User: One glutamate on this target lies against the phenylalanine, arginine and threonine of a nanobody's CDR2 loop. The target is an HCP-like protein from Rhizophagus irregularis.

Target: MYTADLGHNKAQYNLALMYKDGEGVEKDYNKTFEFSKRSAEGKYYRGVLQLGICYYEGIGTSVNKQKGYELIQEAKILEKRRTK

Starting nanobody: QVQLQESGGGLVQAGGSLRLSCTTSGLVSGIIFLSWFRQAPGEEREFVGAIFKERGTTDYADSVKGRFTISRDNAKNTFYLQMNSLKTEDTAVYYCAALAYVRDSPEDLAEYWGQGTQVTVSS

Here is the predicted structure of the unmutated complex.
């Protein structure tokens, strides 16, 4: 159960990218948003960043610039904590 | 390493226009978004606007909406800030900044800043 929590969140982020770019699947911004959100809930910094971008650009969701900004700042903080 | 250089600043009369450039060099493909900020003497640095790579979506501070436009020329690795209907309160040093993945360490994020260009709007 506890195994691969970080790996799970990275896999969800990678799925988000696959649907964003159409890599091996048909491009689907709704799935991009869904998997970015799941990855961000696990606090993987790239997932948090990608979710922030989704809110800024309206990728699979309505535009919400304030939420996008907050998530991007959180991602920067999380990334710095990862390298320590 | 990404380097940012602003240009195009100067003295302009109120109501005039000016276009700033931010030329990027190094690993430009890793840029996620580019932002413009400004700082007047004795003031905190203020967000002006941003442009995102994936869809080219722009975002602007309320104080500049409808007057400023951000654009990109990929062939020249250059981002622009077109400033119209300038006001004396737009006087500041303008900075471009980018959030990007590091070329040789793609798990790392870095925030890159230019050195700034002065814009002075006279009445």
């Amino acid at each position: 159960m506890y195994t691969a929590d970080l790996g799970h969140n990275k896999a969800q982020y990678n799925l988000a990218l696959m649907y964003k770019d159409g890599e091996g699947v048909e491009k689907d911004y709704n799935k991009t948003f869904e998997f970015s959100k799941r990855s961000a809930e696990g606090k993987y910094y790239r997932g948090v960043l990608q979710l922030g971008i989704c809110y800024y650009e309206g990728i699979g969701t309505s535009v919400n610039k304030q939420k996008g900004y907050e998530l991007i700042q959180e991602a920067k903080i999380l990334e710095k904590r990862r390298t320590k | 390493q990404v380097q940012l250089q602003e240009s195009g600043g100067g003295l302009v009369q109120a109501g005039g226009s000016l276009r700033l450039s931010c030329t990027t060099s190094g690993l430009v493909s890793g840029i996620i978004f580019l932002s413009w900020f400004r700082q007047a003497p004795g003031e905190e640095r203020e967000f002006v606007g941003a442009i995102f790579k994936e869809r080219g979506t722009t975002d602007y501070a309320d104080s500049v909406k409808g007057r400023f436009t951000i654009s990109r020329d990929n062939a020249k690795n250059t981002f622009y800030l077109q400033m119209n209907s300038l006001k004396t309160e737009d006087t500041a040093v303008y900075y471009c900044a980018a959030l990007a993945y590091v070329r040789d360490s793609p798990e790392d994020l870095a925030e890159y800043w230019g050195q700034g260009t002065q814009v002075t709007v006279s009445s």

With both chains numbered sequentially, how do they meet?

Model: That glutamate is E57. CDR2 covers it and nearby target residues, including Y29 and Y56, while CDR3 lies along the target's Y45, R46, K76 and E79. All structures and binding effects here are computed, not measured.

User: Judge the binder's G56L plus T57S: does binding drop?

Model: Yes, it is predicted to drop, so the start remains the incumbent. Binder G56 only grazes target E57, while T57 rests against it and hydrogen-bonds to it. Serine keeps the hydroxyl but loses a methyl, which may matter, though this candidate has no reliable pose to check.

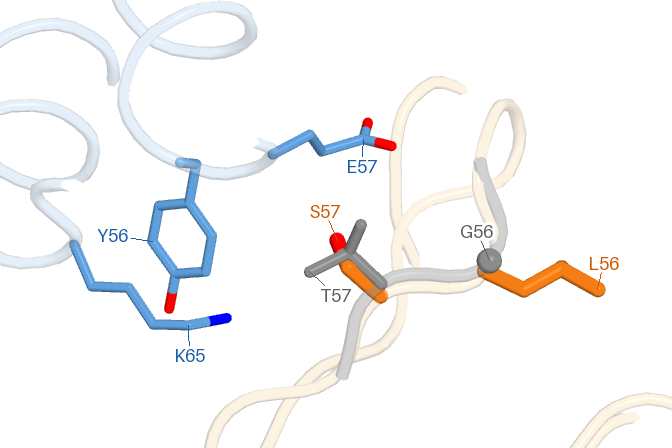
T57S and G56L near target Y56, E57 and K65, with old side chains gray, new ones orange and target residues blue. Here and below, any dashes link polar atoms that lie close in one sampled model; the text follows the consensus of the predictions, so the two can differ.

User: What's the binding outcome of Y101D?

Model: A predicted improvement, making this the incumbent. The CDR3 tyrosine leans on target R46. Aspartate keeps that contact and adds a salt bridge, so charge pairing probably outweighs losses elsewhere, including binder D59's bridge to target K65.

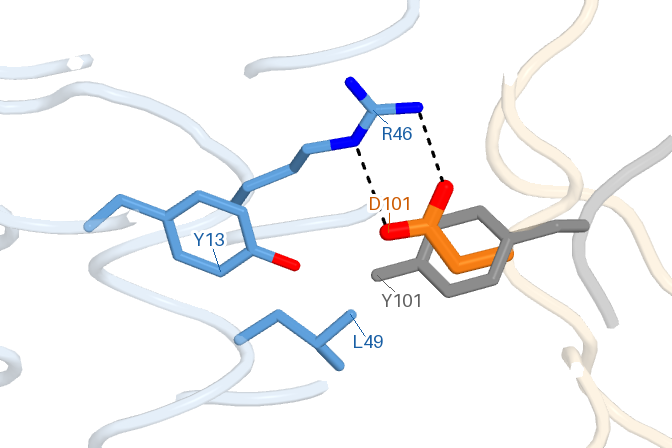
Y101D near target Y13, R46 and L49.

User: Tighter or looser binding after E111R?

Model: Looser, by prediction, so it is dropped. CDR3's E111 forms a salt bridge with target K76. Arginine would put like charges together, a plausible cause, although its placement is uncertain.

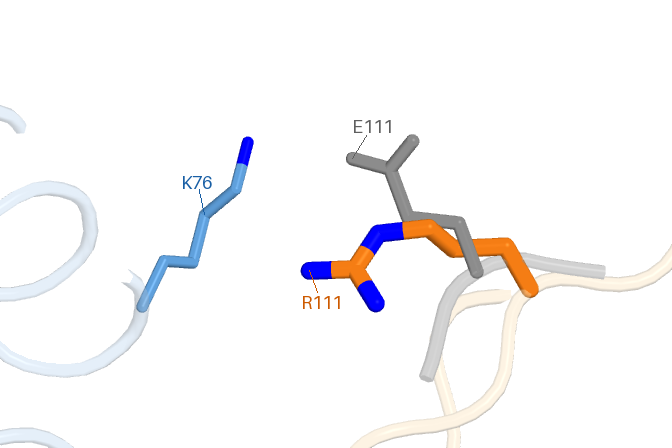
E111R beside target K76.

User: Rate I32L, F52D, R55S and L99Q together as positive, negative or null for affinity.

Model: Strongly negative, most likely, and the incumbent stays. Binder I32 touches target L49 and I53, F52 covers Y56, E57 and I72, R55 spans Y29, E57 and I59, and L99 meets K76. No dependable pose emerges. Aspartate would trade an aromatic ring for a negative charge beside target E57, but no single substitution can be blamed.

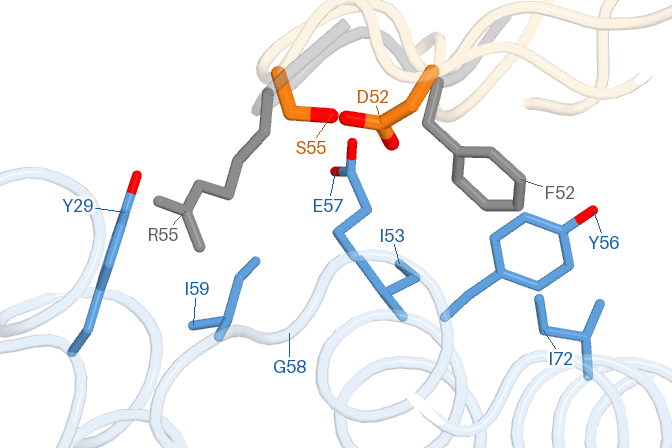
F52D and R55S, overlaid on the earlier pose, near target Y29, Y56, E57 and I72.

User: Is binding lower or higher after L109I with E111L?

Model: Neither; it is modelled as essentially the same, and neither is kept. In CDR3, isoleucine retains leucine's contacts with target Y45, L49, A75 and K76, losing E79. Binder L111 gives up the K76 salt bridge, suggesting that it is dispensable, although binder E54 gains one with target K27.

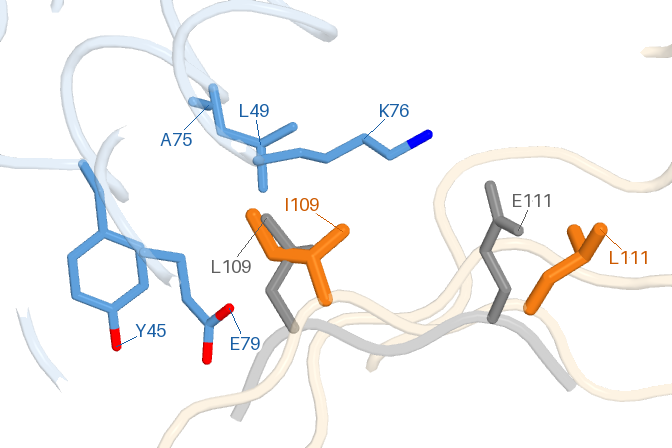
L109I and E111L near target Y45, L49, K76 and E79.

User: I'm worried T57R with T58S might wreck binding. Should I be?

Model: Yes, binding is predicted to worsen sharply, so both are discarded. Binder T57 fits against target Y56 and E57, and T58 makes a backbone hydrogen bond with target K65. Arginine may be too long for threonine's spot, but the new arrangement is unresolved.

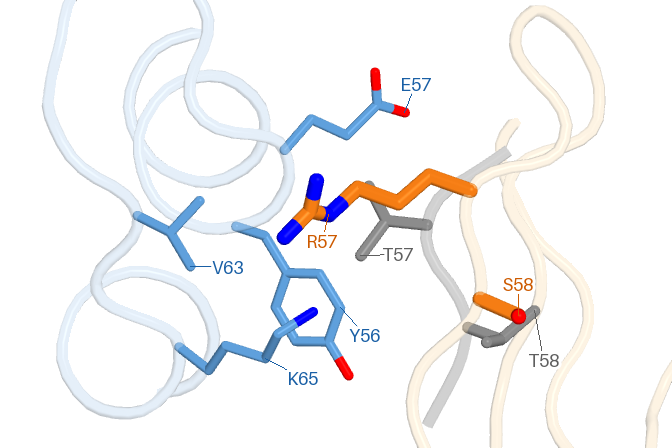
T57R and T58S near target Y56, E57 and K65.

User: Judge T58W with D101Q: does binding drop?

Model: Yes, it is expected to drop steeply, and the incumbent holds. Glutamine cannot form D101's salt bridge with target R46, and tryptophan adds bulk beside the backbone bond to target K65. Without a trustworthy pose, either could be responsible.

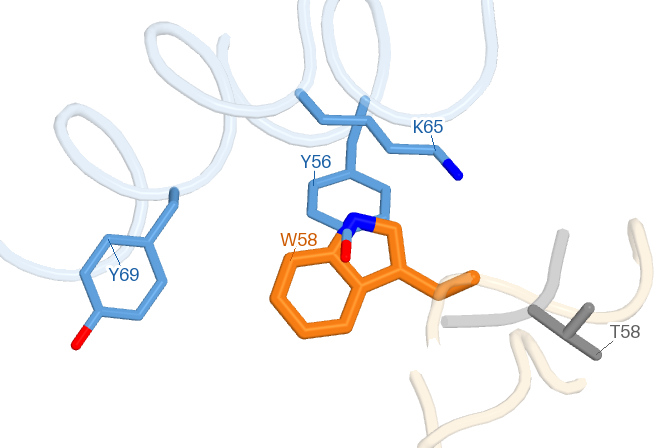
T58W, overlaid on the earlier pose, near target Y56, K65 and Y69.

User: What's the binding outcome of D108G with A110R?

Model: A computed improvement, and both carry forward. In CDR3, D108 only skims target Y45 and E79, and A110 has no lasting contact. Glycine removes a negative charge near E79, while arginine forms a salt bridge with it. Both plausibly suit this acidic spot, and binder V102 also gains a backbone bond to target R46.

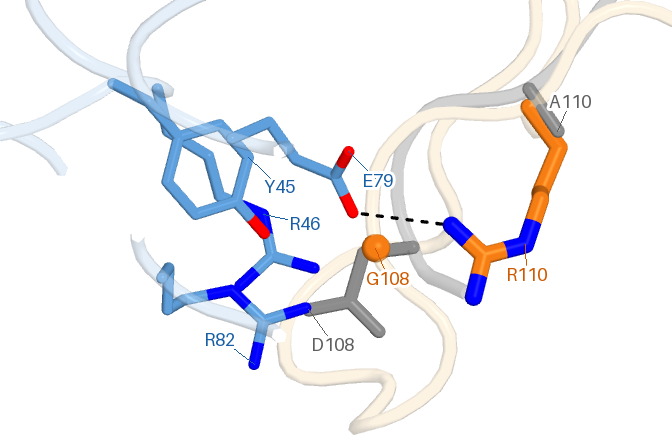
D108G and A110R near target Y45, R46, E79 and R82.

User: Tighter or looser after F52K, R55L, D59Y and D101Q?

Model: Much looser, by prediction, so none survives. Together they remove the ring over target Y56 and I72, the arginine beside E57, the aspartate bonded to Y56 and the charge paired with R46. No credible pose is available to separate these effects.

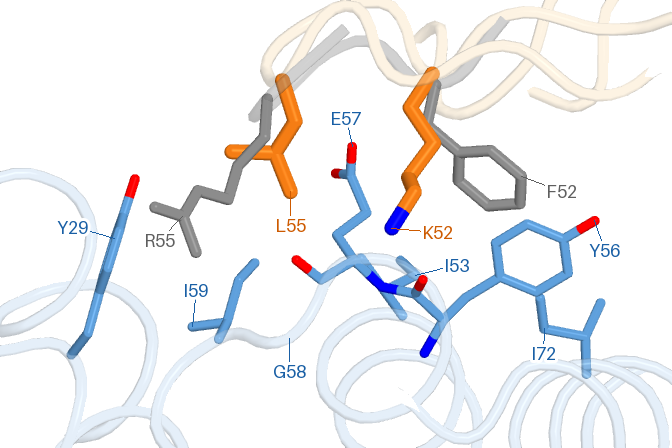
R55L and F52K, overlaid on the earlier pose, near target Y29, Y56, E57 and I72.

User: Rate R55P with R110K for affinity.

Model: Very negative, most likely, leaving the incumbent in place. Binder R55 hydrogen-bonds with target E57 and G58, and R110 pairs with target E79. Lysine keeps the charge, whereas proline loses both the long side chain and the backbone NH. That makes proline the likelier culprit, though the pose is undetermined.

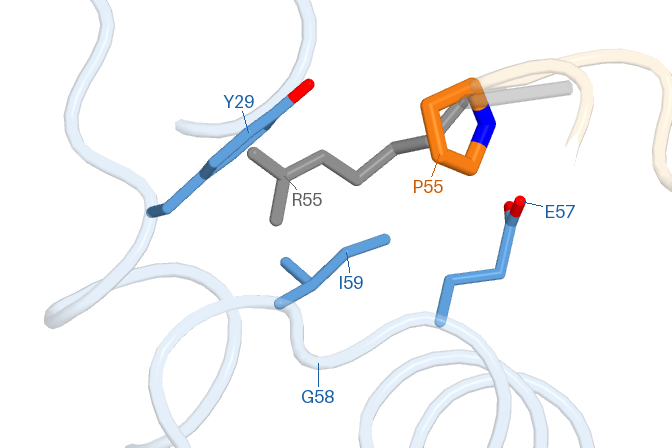
R55P, overlaid on the earlier pose, near target Y29, E57, G58 and I59.

User: Is binding lower or higher after E54L, R55F, D104S and P106Y?

Model: Far lower in the prediction, so these are set aside. Binder L54 and F55 preserve their predecessors' packing, but L54 loses the salt bridge to target K20 and the hydrogen bond to Y29, and F55 loses the bond to G58. In CDR3, S104 gives up a faint touch on target R46, and Y106 keeps a backbone bond to R82. Packing alone seems insufficient in CDR2.

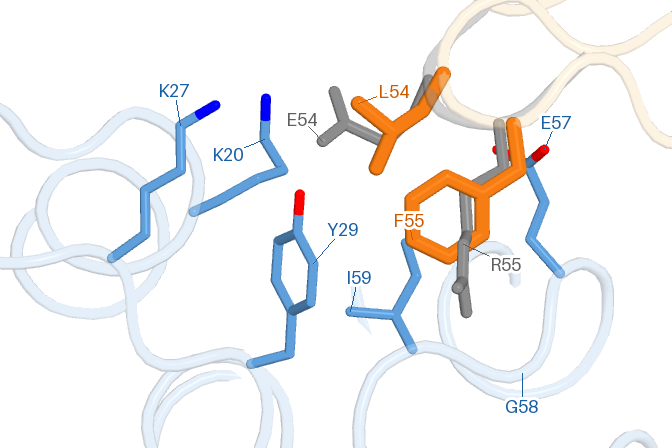
R55F and E54L near target K20, Y29, E57 and I59.

User: Should I worry that K53W might wreck binding?

Model: No, it is expected to enhance binding, and becomes the incumbent. Neither side chain at this CDR2 position touches the target consistently, so the effect is presumably indirect. Binder E54 gains a salt bridge with target K27, and D104 gains one with K10.

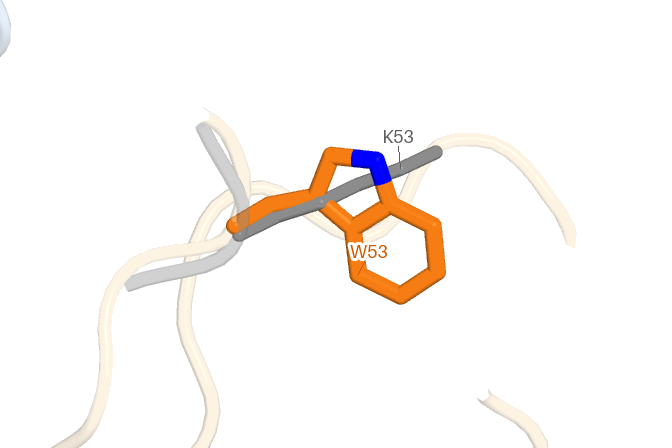
K53W, with no target residue close enough to draw.

User: Judge L34V, G56L, L99F and V102N together: does binding drop?

Model: No, it is predicted to climb, and all are adopted. CDR1 position 34 stays off the target. Binder L56 and N102 keep backbone bonds to target E57 and R46, respectively, and F99 meets K76 as leucine does. These contacts don't explain the gain. G56L is tolerated here, which casts some suspicion on T57S in the first candidate.

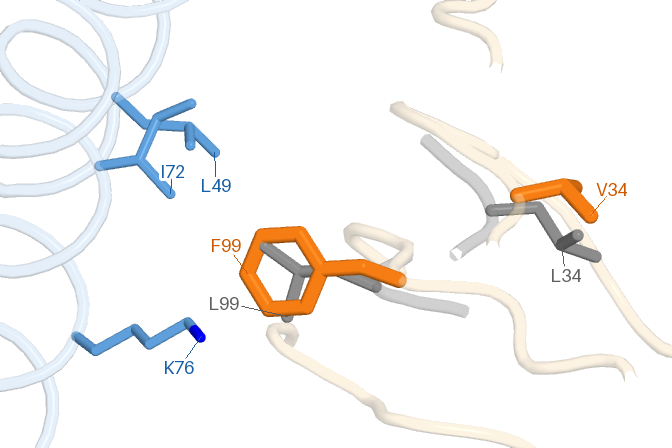
L99F and L34V, with target L49, I72 and K76.

User: What's the binding outcome of R55K?

Model: No meaningful shift is predicted, so arginine stays. Lysine still lies across target Y29, E57 and I59 and keeps the backbone bond to E57, losing the bond to G58. A long, positive side chain appears to matter more than that bond.

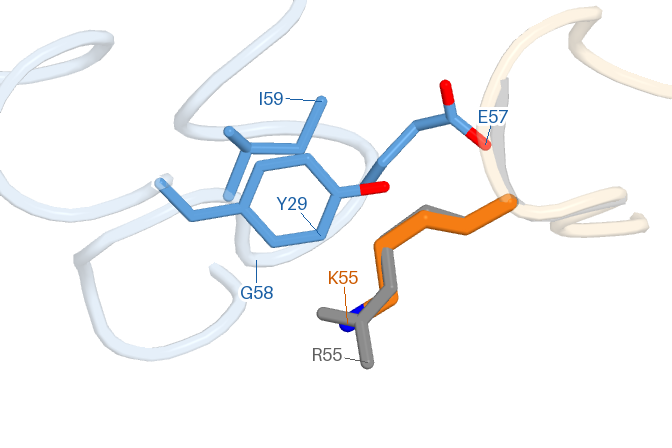
R55K near target Y29, E57, G58 and I59.

User: Tighter or looser after R55W with D59Y?

Model: Far looser, as modelled, and both are rejected. Binder W55 touches target E57 and I59 but loses Y29 and arginine's hydrogen bonds. Its neighbor E54 also loses target Y29 and K27. Binder Y59 replaces a hydrogen bond to target Y56 with packing against Y56 and K65. The rings apparently fail to make up for the lost polar contacts.

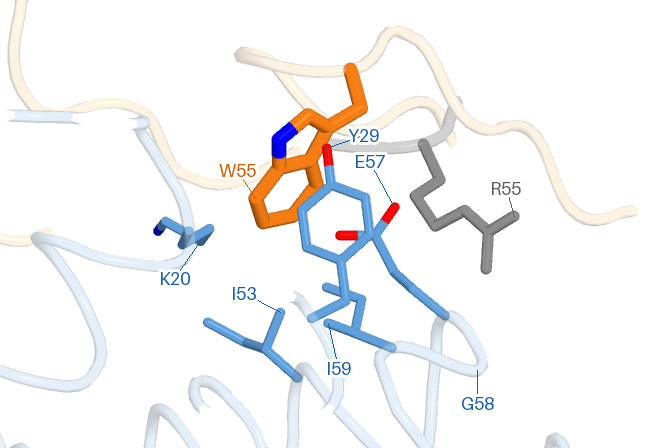
R55W near target K20, Y29, E57 and I59.

User: Rate R55H, T58Y, F99L and L109V for affinity.

Model: Heavily negative, most likely, so the incumbent stands. Histidine is shorter than R55 and mostly uncharged beside target E57, and tyrosine adds bulk near K65. The smaller CDR3 residues could thin the packing against target Y45, K76 and E79. With no settled pose, these remain guesses.

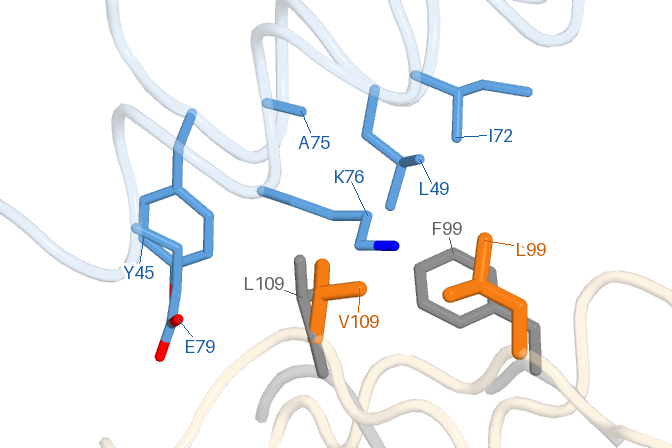
L109V and F99L near target Y45, L49, K76 and E79.

User: Is binding lower or higher after S105Q with P106E?

Model: Higher, by prediction, and both are kept. In CDR3, Q105 preserves serine's backbone bond to target R46. Binder E106 keeps proline's backbone bond to target Y45, adds one to R46 and forms a salt bridge with K10. An acid plausibly suits these basic neighbors, though its effect is not isolated.

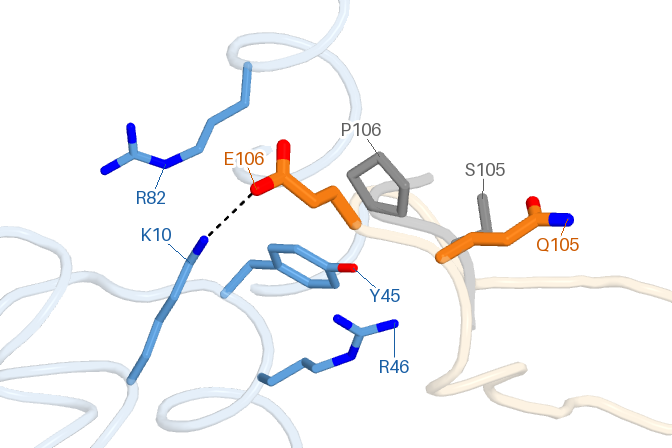
P106E and S105Q near target K10, Y45, R46 and R82.

User: Which design is best overall, and what does this target want?

Model: That last candidate, which has a confidently modelled interface and is predicted to bind far better than the start.

Final nanobody: QVQLQESGGGLVQAGGSLRLSCTTSGLVSGIIFVSWFRQAPGEEREFVGAIFWERLTTDYADSVKGRFTISRDNAKNTFYLQMNSLKTEDTAVYYCAAFADNRDQEEGLREYWGQGTQVTVSS

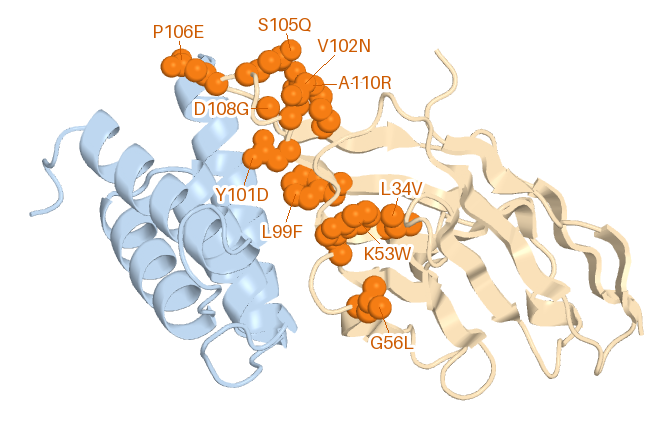
The final complex, with the target pale blue, the binder pale orange and side chains differing from the start as orange spheres.

The predictions favor a CDR2 that combines packing with polar contacts. That means aromatic F52 over target Y56 and I72, acidic E54 toward K20 and K27, arginine or lysine at binder position 55 beside E57, and compact T57 and D59 hydrogen-bonding to E57 and Y56, respectively.

In CDR3 they favor acids at 101 and 106, facing target R46 and K10, and hydrophobic residues at 99 and 109 against K76. Glycine at 108 with arginine at 110 also fares well, although the latter's bridge to target E79 is absent from the final model.

They disfavor arginine at binder position 111, near target K76. Candidates that replace F52 or T57, neutralize D101, put bulk at 58 or remove the positive charge at 55 also fare poorly, though always with other substitutions alongside.